A phenylalanine on a β-strand of the target, a bacterial MoaD/ThiS family protein, offered an aromatic surface to a 115-residue nanobody. Structures and outcomes here were computed rather than measured, so every effect on binding is a prediction.

Target sequence: MKVSVHAFANLRDYAPAGGGKFELALADGATVADLLTALRIPAAVEAVMLVNGRRADTATRLSSDDEVTLFPPMEGG

Starting nanobody: EVQLVESGGGLVQAGESLRLSCAASGSSGEIFMMGWYRQPPGKQREGVAAIYIYDFIMYAESVKGRFAISKANAKNTVYLQMNSLRPEDTAVYYCKVADDYGDYWGQGTQVTVSS

Here is the predicted structure of the unmutated complex.
């Protein structure tokens, strides 16, 4: 399946191309955790995750053509 | 780049309210976050409240129920309504905006809460 990813701020460093928007191929039944692994985002990098504009977590299952948004949390500056 | 104009700080008594505002201009990218941080005297800067894309809002635990963040999209302006202020809320408050190209910080506005 394929999903769309929009990464912001430091999470753009894990995008395969510039701009922070890209498509990602995943195995059927993949979760947000599988997406993070595929992008090689380390566990130490904190991210807020949205799926189709709604709050998600690493266990959230993905469907074909889902839109995944990644940005850092509000931690101290 | 983005320019930020902060206003609304001041000196108030404990239990009173203040409203901070921050107007952003000059963004050439998509703004995905607008928020407020504060630096108490002698302490590190800490996050207070933020609005992200899709109106996803976060608050620091210490301000939940007392502070409310909002924005006016037509003005690229973020507000922080600060109710039930305590002496511990005394800090320099900074506006932060983030877009595709980086993070931008205001100059800071002093908020002082006397007992």
């Amino acid at each position: 399946m394929k999903v769309s990813v929009h990464a912001f701020a430091n999470l753009r460093d894990y995008a395969p191309a510039g701009g922070g928007k890209f498509e990602l191929a995943l195995a059927d039944g993949a979760t947000v955790a599988d997406l993070l692994t595929a992008l090689r985002i380390p566990a130490a990098v904190e991210a807020v995750m949205l799926v189709n504009g709604r709050r998600a977590d690493t266990a959230t299952r993905l469907s074909s053509d889902d839109e995944v948004t990644l940005f850092p949390p509000m931690e101290g500056g | 780049e983005v320019q930020l104009v902060e206003s609304g700080g001041g000196l108030v008594q404990a239990g009173e309210s203040l409203r901070l505002s921050c107007a952003a201009s000059g963004s050439s990218g998509e703004i995905f976050m607008m928020g407020w941080y504060r630096q108490p005297p002698g302490k590190q800067r800490e996050g207070v409240a933020a609005i992200y894309i899709y109106d996803f809002i976060m608050y620091a635990e210490s301000v939940k129920g007392r502070f409310a963040i909002s924005k006016a999209n037509a003005k690229n302006t973020v507000y922080l309504q600060m109710n039930s202020l305590r002496p511990e809320d005394t800090a320099v408050y900074y506006c932060k905006v983030a877009d595709d190209y980086g993070d931008y910080w205001g100059q800071g506005t002093q908020v002082t809460v006397s007992s």

Numbering is sequential along each chain, with no antibody scheme, and all substitutions were in the binder. Initially, binder F32 in CDR1 and I53 in CDR2 lay against that phenylalanine, target F8. Other CDR2 residues covered target V48, L50, F71 and M74, framework Y37 and W105 met the target's C-terminal tail, and D100 in CDR3 hydrogen-bonded to target R12. This design served as the current lead, the comparison for each mutant until one improved on it.

The mutant combining E30L, F32I, Y54W and D100Q was strongly disfavored by the calculation. It had no reliable pose, so its contacts could not be read. Losing the ring that met target F8 may have mattered, but the four effects were inseparable.

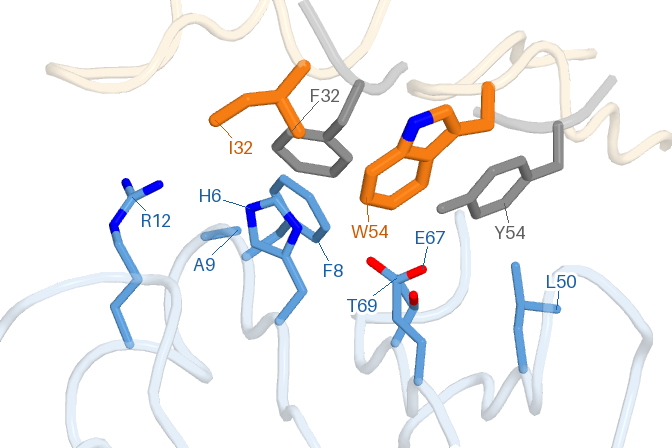
Y54W and F32I near target F8 and L50, with old side chains gray, new ones orange and target residues blue. In every panel, a dashed line is a polar contact in that particular model; some don't hold up in repeat predictions, and the text doesn't count them.

Y52H with I53F, both in CDR2, was expected to hurt. Binder Y52 had rested on target F71 and hydrogen-bonded to the backbone of P72 and M74, while I53 met F8. The mutant's placement was too uncertain to show what replaced those contacts.

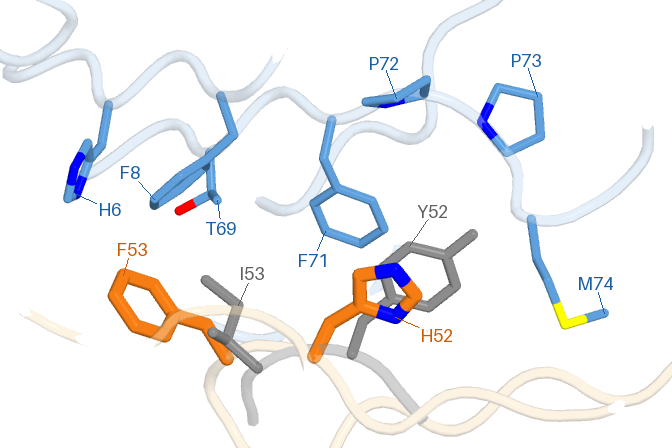
I53F and Y52H near target F8, F71 and M74.

Y54H plus F56Y made little predicted difference. The histidine kept the tyrosine's contact with target G53, reached L50 and hydrogen-bonded to T69. Binder Y56 retained the phenylalanine's packing and added a hydrogen bond to target R55. These exposed bonds may merely have replaced bonds to water.

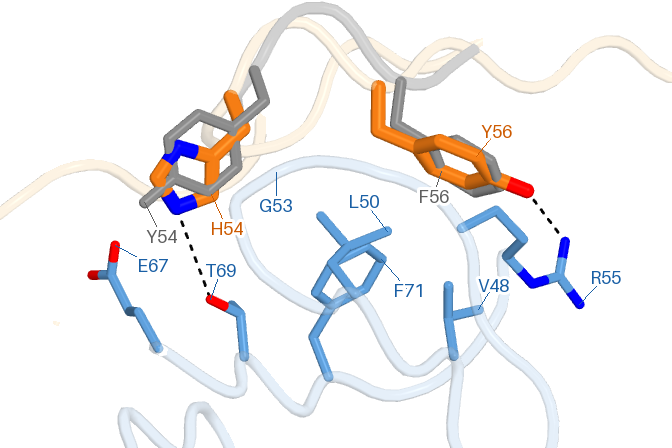
F56Y and Y54H near target L50, R55 and T69.

Together, F32Y, A50P, Y52R and Y101R were expected to hurt badly, and no dependable pose emerged. Binder A50 and Y52 had met target M74 and F71, so a proline and a charge possibly disturbed that greasy patch.

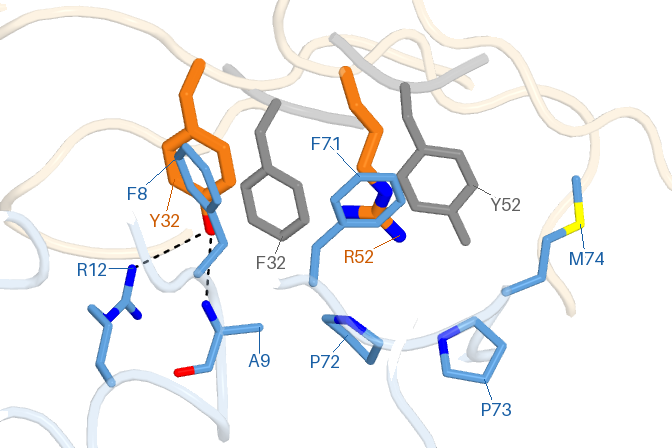
Y52R and F32Y near target F8, F71 and M74.

With Y54W and Y59R, the prediction hardly moved. The larger ring at binder position 54 spread from target G53 to L50 and N52, while position 59 still only grazed M74. Both binder Y37 and W105 lost contact with target G77, perhaps offsetting any gain.

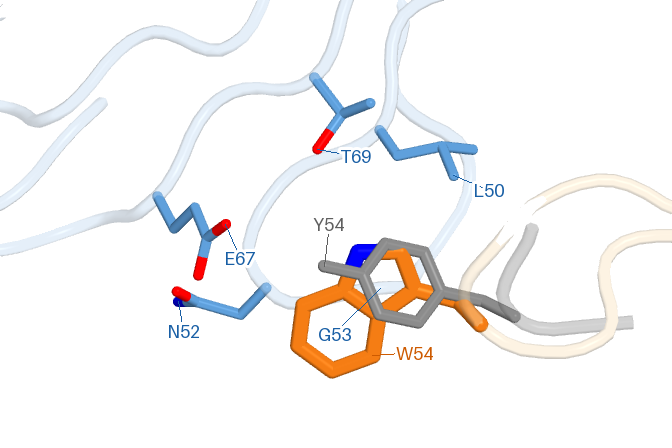
Y54W near target L50, N52 and G53.

F32Y paired with Y54H was favored by the calculation and became the current lead. Binder Y32 kept target F8 and added F71, H54 added L50, and I53 also reached F71. Fuller coverage of the two target rings plausibly outweighed the loss of framework contacts with target G77.

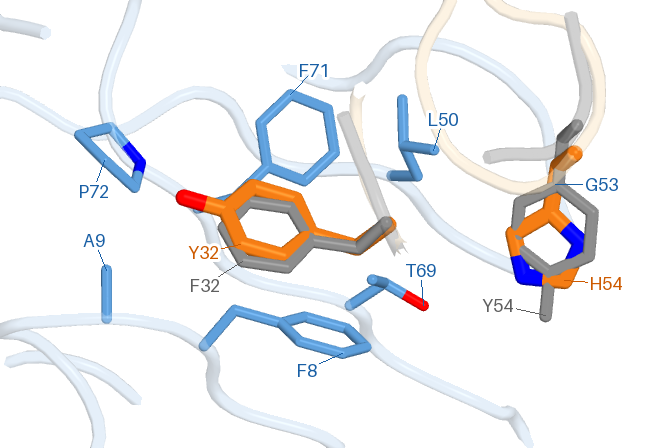
Y54H and F32Y near target F8, L50 and F71.

The reversal Y32F, made alongside I57P, was disfavored. Binder position 32 kept target F8 but traded F71 for A9. This was consistent with a preference for tyrosine, although proline at 57, which made no lasting contact, could have strained CDR2.

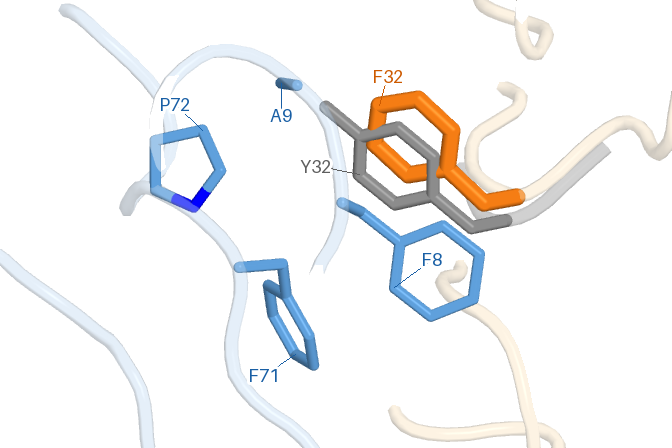
Y32F near target F8, A9 and F71.

For Y52W with D100S, the calculation predicted considerable harm. Tryptophan still lay on target F71 but lost the hydrogen bond to the M74 backbone, and binder Y32 and I53 came off F71. Serine also gave up the aspartate's salt bridge to target R12, so either change could have been responsible.

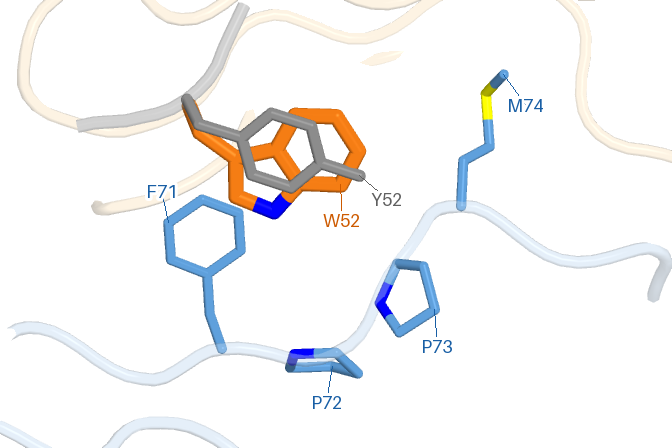
Y52W near target F71, P73 and M74.

Y32D and I53F were jointly expected to hurt. The pose shifted, with binder D32 hydrogen-bonding to target H6 and forming a salt bridge with K21, and F53 lying across H6, F8 and T69. Both positions lost target F71, suggesting that the new polar bonds did not repay the lost hydrophobic packing.

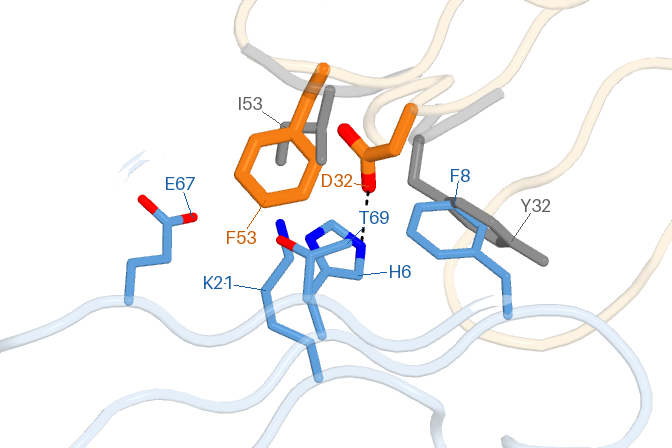
Y32D and I53F near target H6, F8 and K21, with the old binder laid onto the new pose.

I53P and G102E were expected to help, and both were carried forward. Proline kept the isoleucine's contacts with target F8 and F71 and added T69, to which binder H54 now hydrogen-bonded. Its compact ring may have stiffened CDR2 in a useful shape. Binder E102 in CDR3 had no consistent partner, leaving its share unclear.

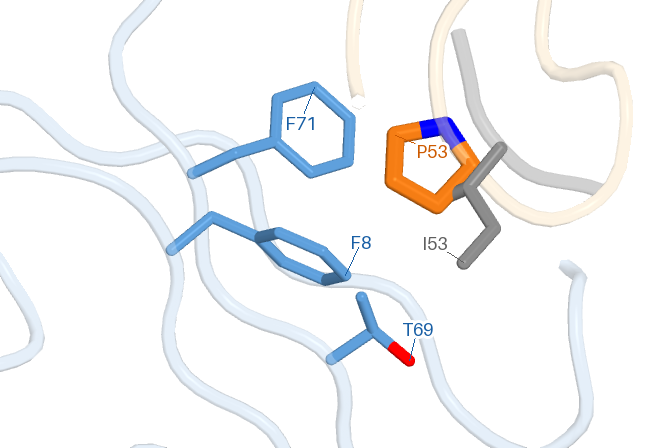
I53P near target F8, T69 and F71.

The CDR3 pair A98E and D100S was favored, giving a new current lead with a shifted pose. Where alanine had made no stable contact, binder E98 lay against target F8, hydrogen-bonded to the A9 backbone and formed a salt bridge with R12. Binder S100 made a backbone hydrogen bond with target G20, while Y32 gained H6 and K21 and M33 gained F8. Glutamate had apparently taken over the role of D100, which may explain why serine was tolerated here.

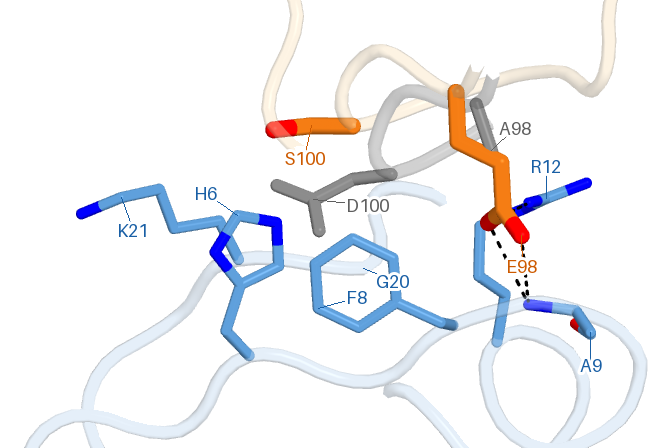
D100S and A98E near target A9, R12 and G20, with the old binder laid onto the new pose.

The calculation strongly disfavored the combination of P53S, E98M, S100D and E102D. Methionine still touched target F8 but, lacking a carboxylate, lost the bonds to A9 and R12. Binder S53 left target F8 and D100 lost G20. Several anchors went at once, so none could be singled out.

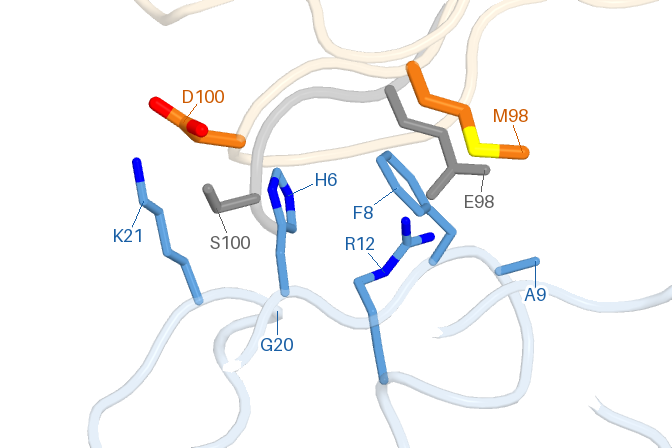
S100D and E98M near target F8, R12 and G20.

F56Y with M58A came out about neutral. Either ring at binder position 56 covered target L50 and F71. Alanine gave up the methionine's packing on target V48, F71 and M74, which suggested that this packing contributed little in the shifted pose.

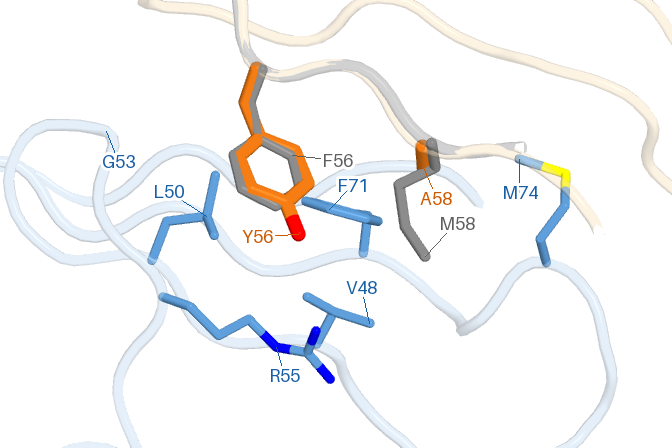
F56Y and M58A near target L50, F71 and M74.

Y52R plus S100T was expected to do substantial harm. Binder Y52 had by now spanned target F8 and F71, whereas arginine reached F71 and P72 but not F8. Threonine lost the bond to target G20, and binder M33 also left F8. A flexible, charged chain was probably a poor stand-in for the ring.

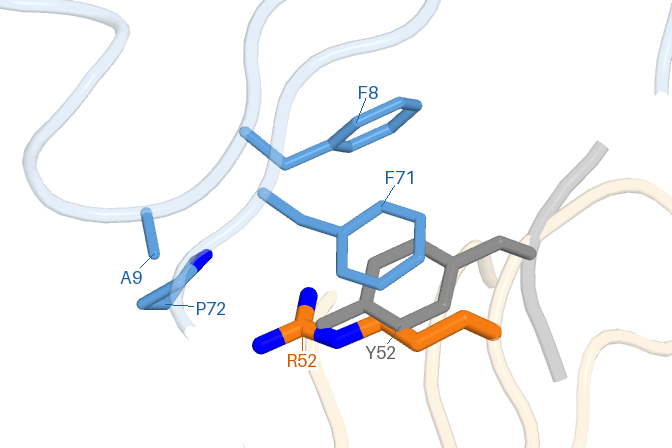
Y52R near target F8, F71 and P72.

G29F, F56Y, M58A and Y59S together were favored, and this mutant became the current lead. Binder F29 in CDR1 found no regular partner, Y56 stayed on target L50 and F71, and A58 and S59 only brushed the target. Binder S100 gained a hydrogen bond to target H6. The changes at 56 and 58 had been neutral as a pair, hinting at a role for the other two, but their contacts did not explain the gain.

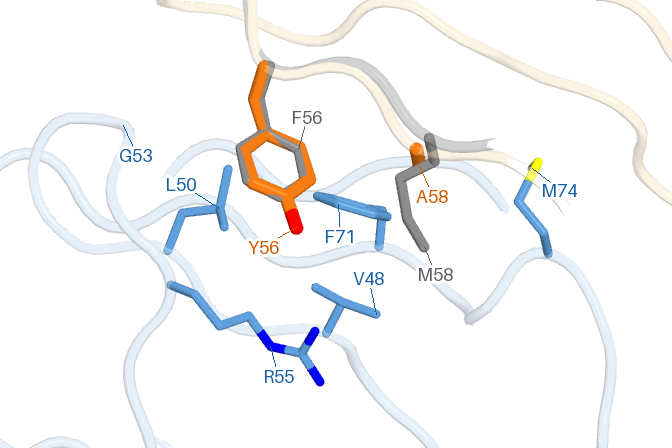
F56Y and M58A near target V48, L50 and F71.

S100T with Y101N was disfavored. The backbone hydrogen bonds to target G20 and R12 survived, but threonine lost the bond to H6 and asparagine lost the tyrosine's packing on G18 and G19. Glycines leave the backbone exposed, which likely suited a flat ring.

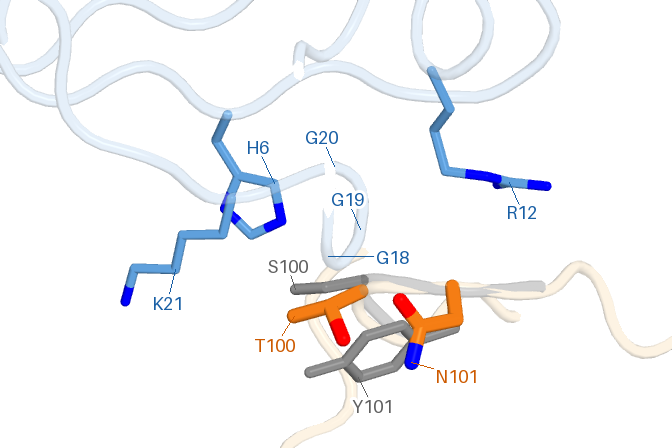
S100T and Y101N near target H6, G18 and G19.

The calculation went heavily against Y52K with D103E. The pose shifted, and lysine kept target F71 and bonded to the P72 backbone but lost F8. Glutamate in CDR3, despite having the same charge, did not keep the aspartate's salt bridge to target R12, perhaps because of its length or the shift.

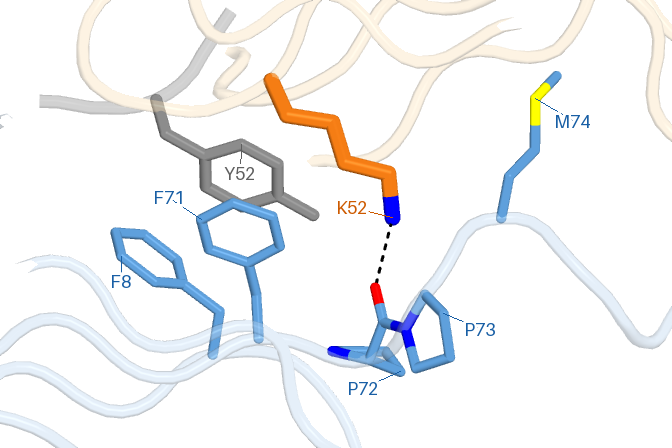
Y52K near target F8, F71 and P72.

Y52R and Y101D were expected to hurt severely. No credible pose was found once charges replaced the binder rings that had covered target F8 and F71 on one side and G18 and G19 on the other.

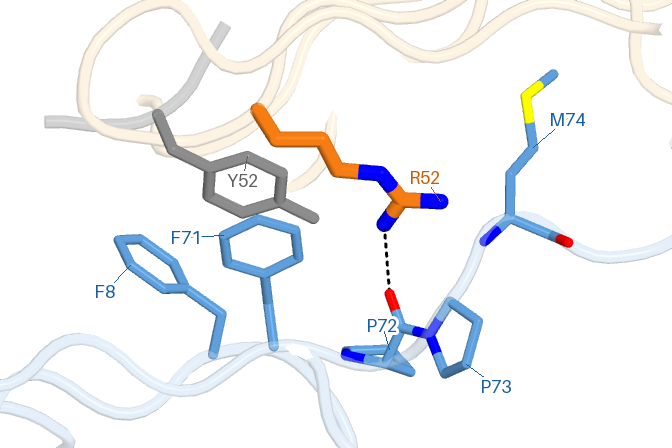
Y52R near target F8, F71 and M74.

A mutant carrying Y56F, A58M, S100D and D103W was strongly disfavored. The binder slid back toward its early contacts, with F56 on target R55, M58 on V48 and M74, and D100 at A9 and R12. Binder position 100 lost target H6 and G20, W103 lost the R12 salt bridge, and M33 left F8. The recovered contacts apparently counted for less than those surrendered.

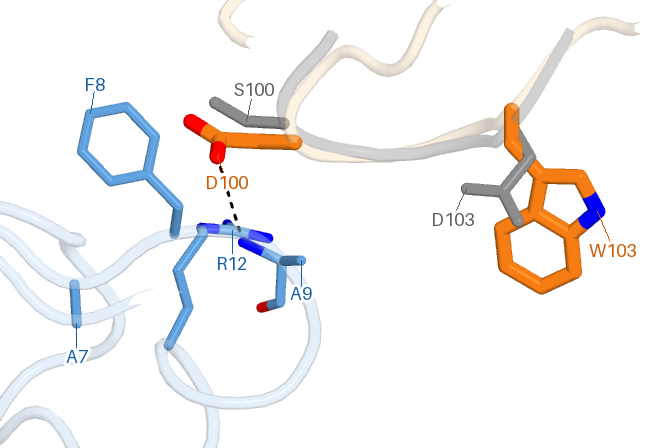
S100D and D103W near target F8, A9 and R12, with the old binder laid onto the new pose.

The best design carried G29F, F32Y, I53P, Y54H, F56Y, M58A, Y59S, A98E, D100S and G102E. The calculation strongly favored it over the start and placed its interface with confidence.

Final nanobody: EVQLVESGGGLVQAGESLRLSCAASGSSFEIYMMGWYRQPPGKQREGVAAIYPHDYIASAESVKGRFAISKANAKNTVYLQMNSLRPEDTAVYYCKVEDSYEDYWGQGTQVTVSS

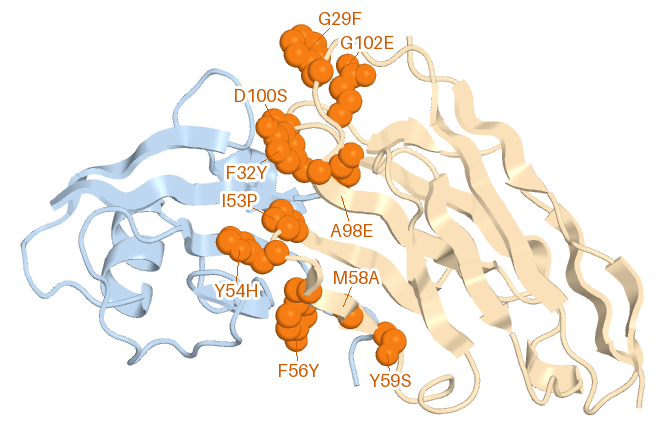
The whole final complex, with the target pale blue, the binder pale orange and the changed side chains as orange spheres.

The predictions favored surrounding target F8 with binder Y32, M33, Y52, P53 and E98, and covering target L50 and F71 with an aromatic ring at binder position 56. Target R12 was best met by carboxylates, from binder E98 and D103. The target's glycine loop suited a small serine at binder position 100, which also bonded to target H6, and a flat tyrosine at 101. Binder position 54 tolerated several rings, with histidine finally bonding to target E67, and position 58 could be small.

The calculation argued against replacing binder Y52, since every mutant with histidine, tryptophan, arginine or lysine there fared worse. It also disfavored mutants with phenylalanine at binder position 53 and those that stripped a carboxylate from target R12 without supplying another. These substitutions always came with others, so the preferences remain inferences.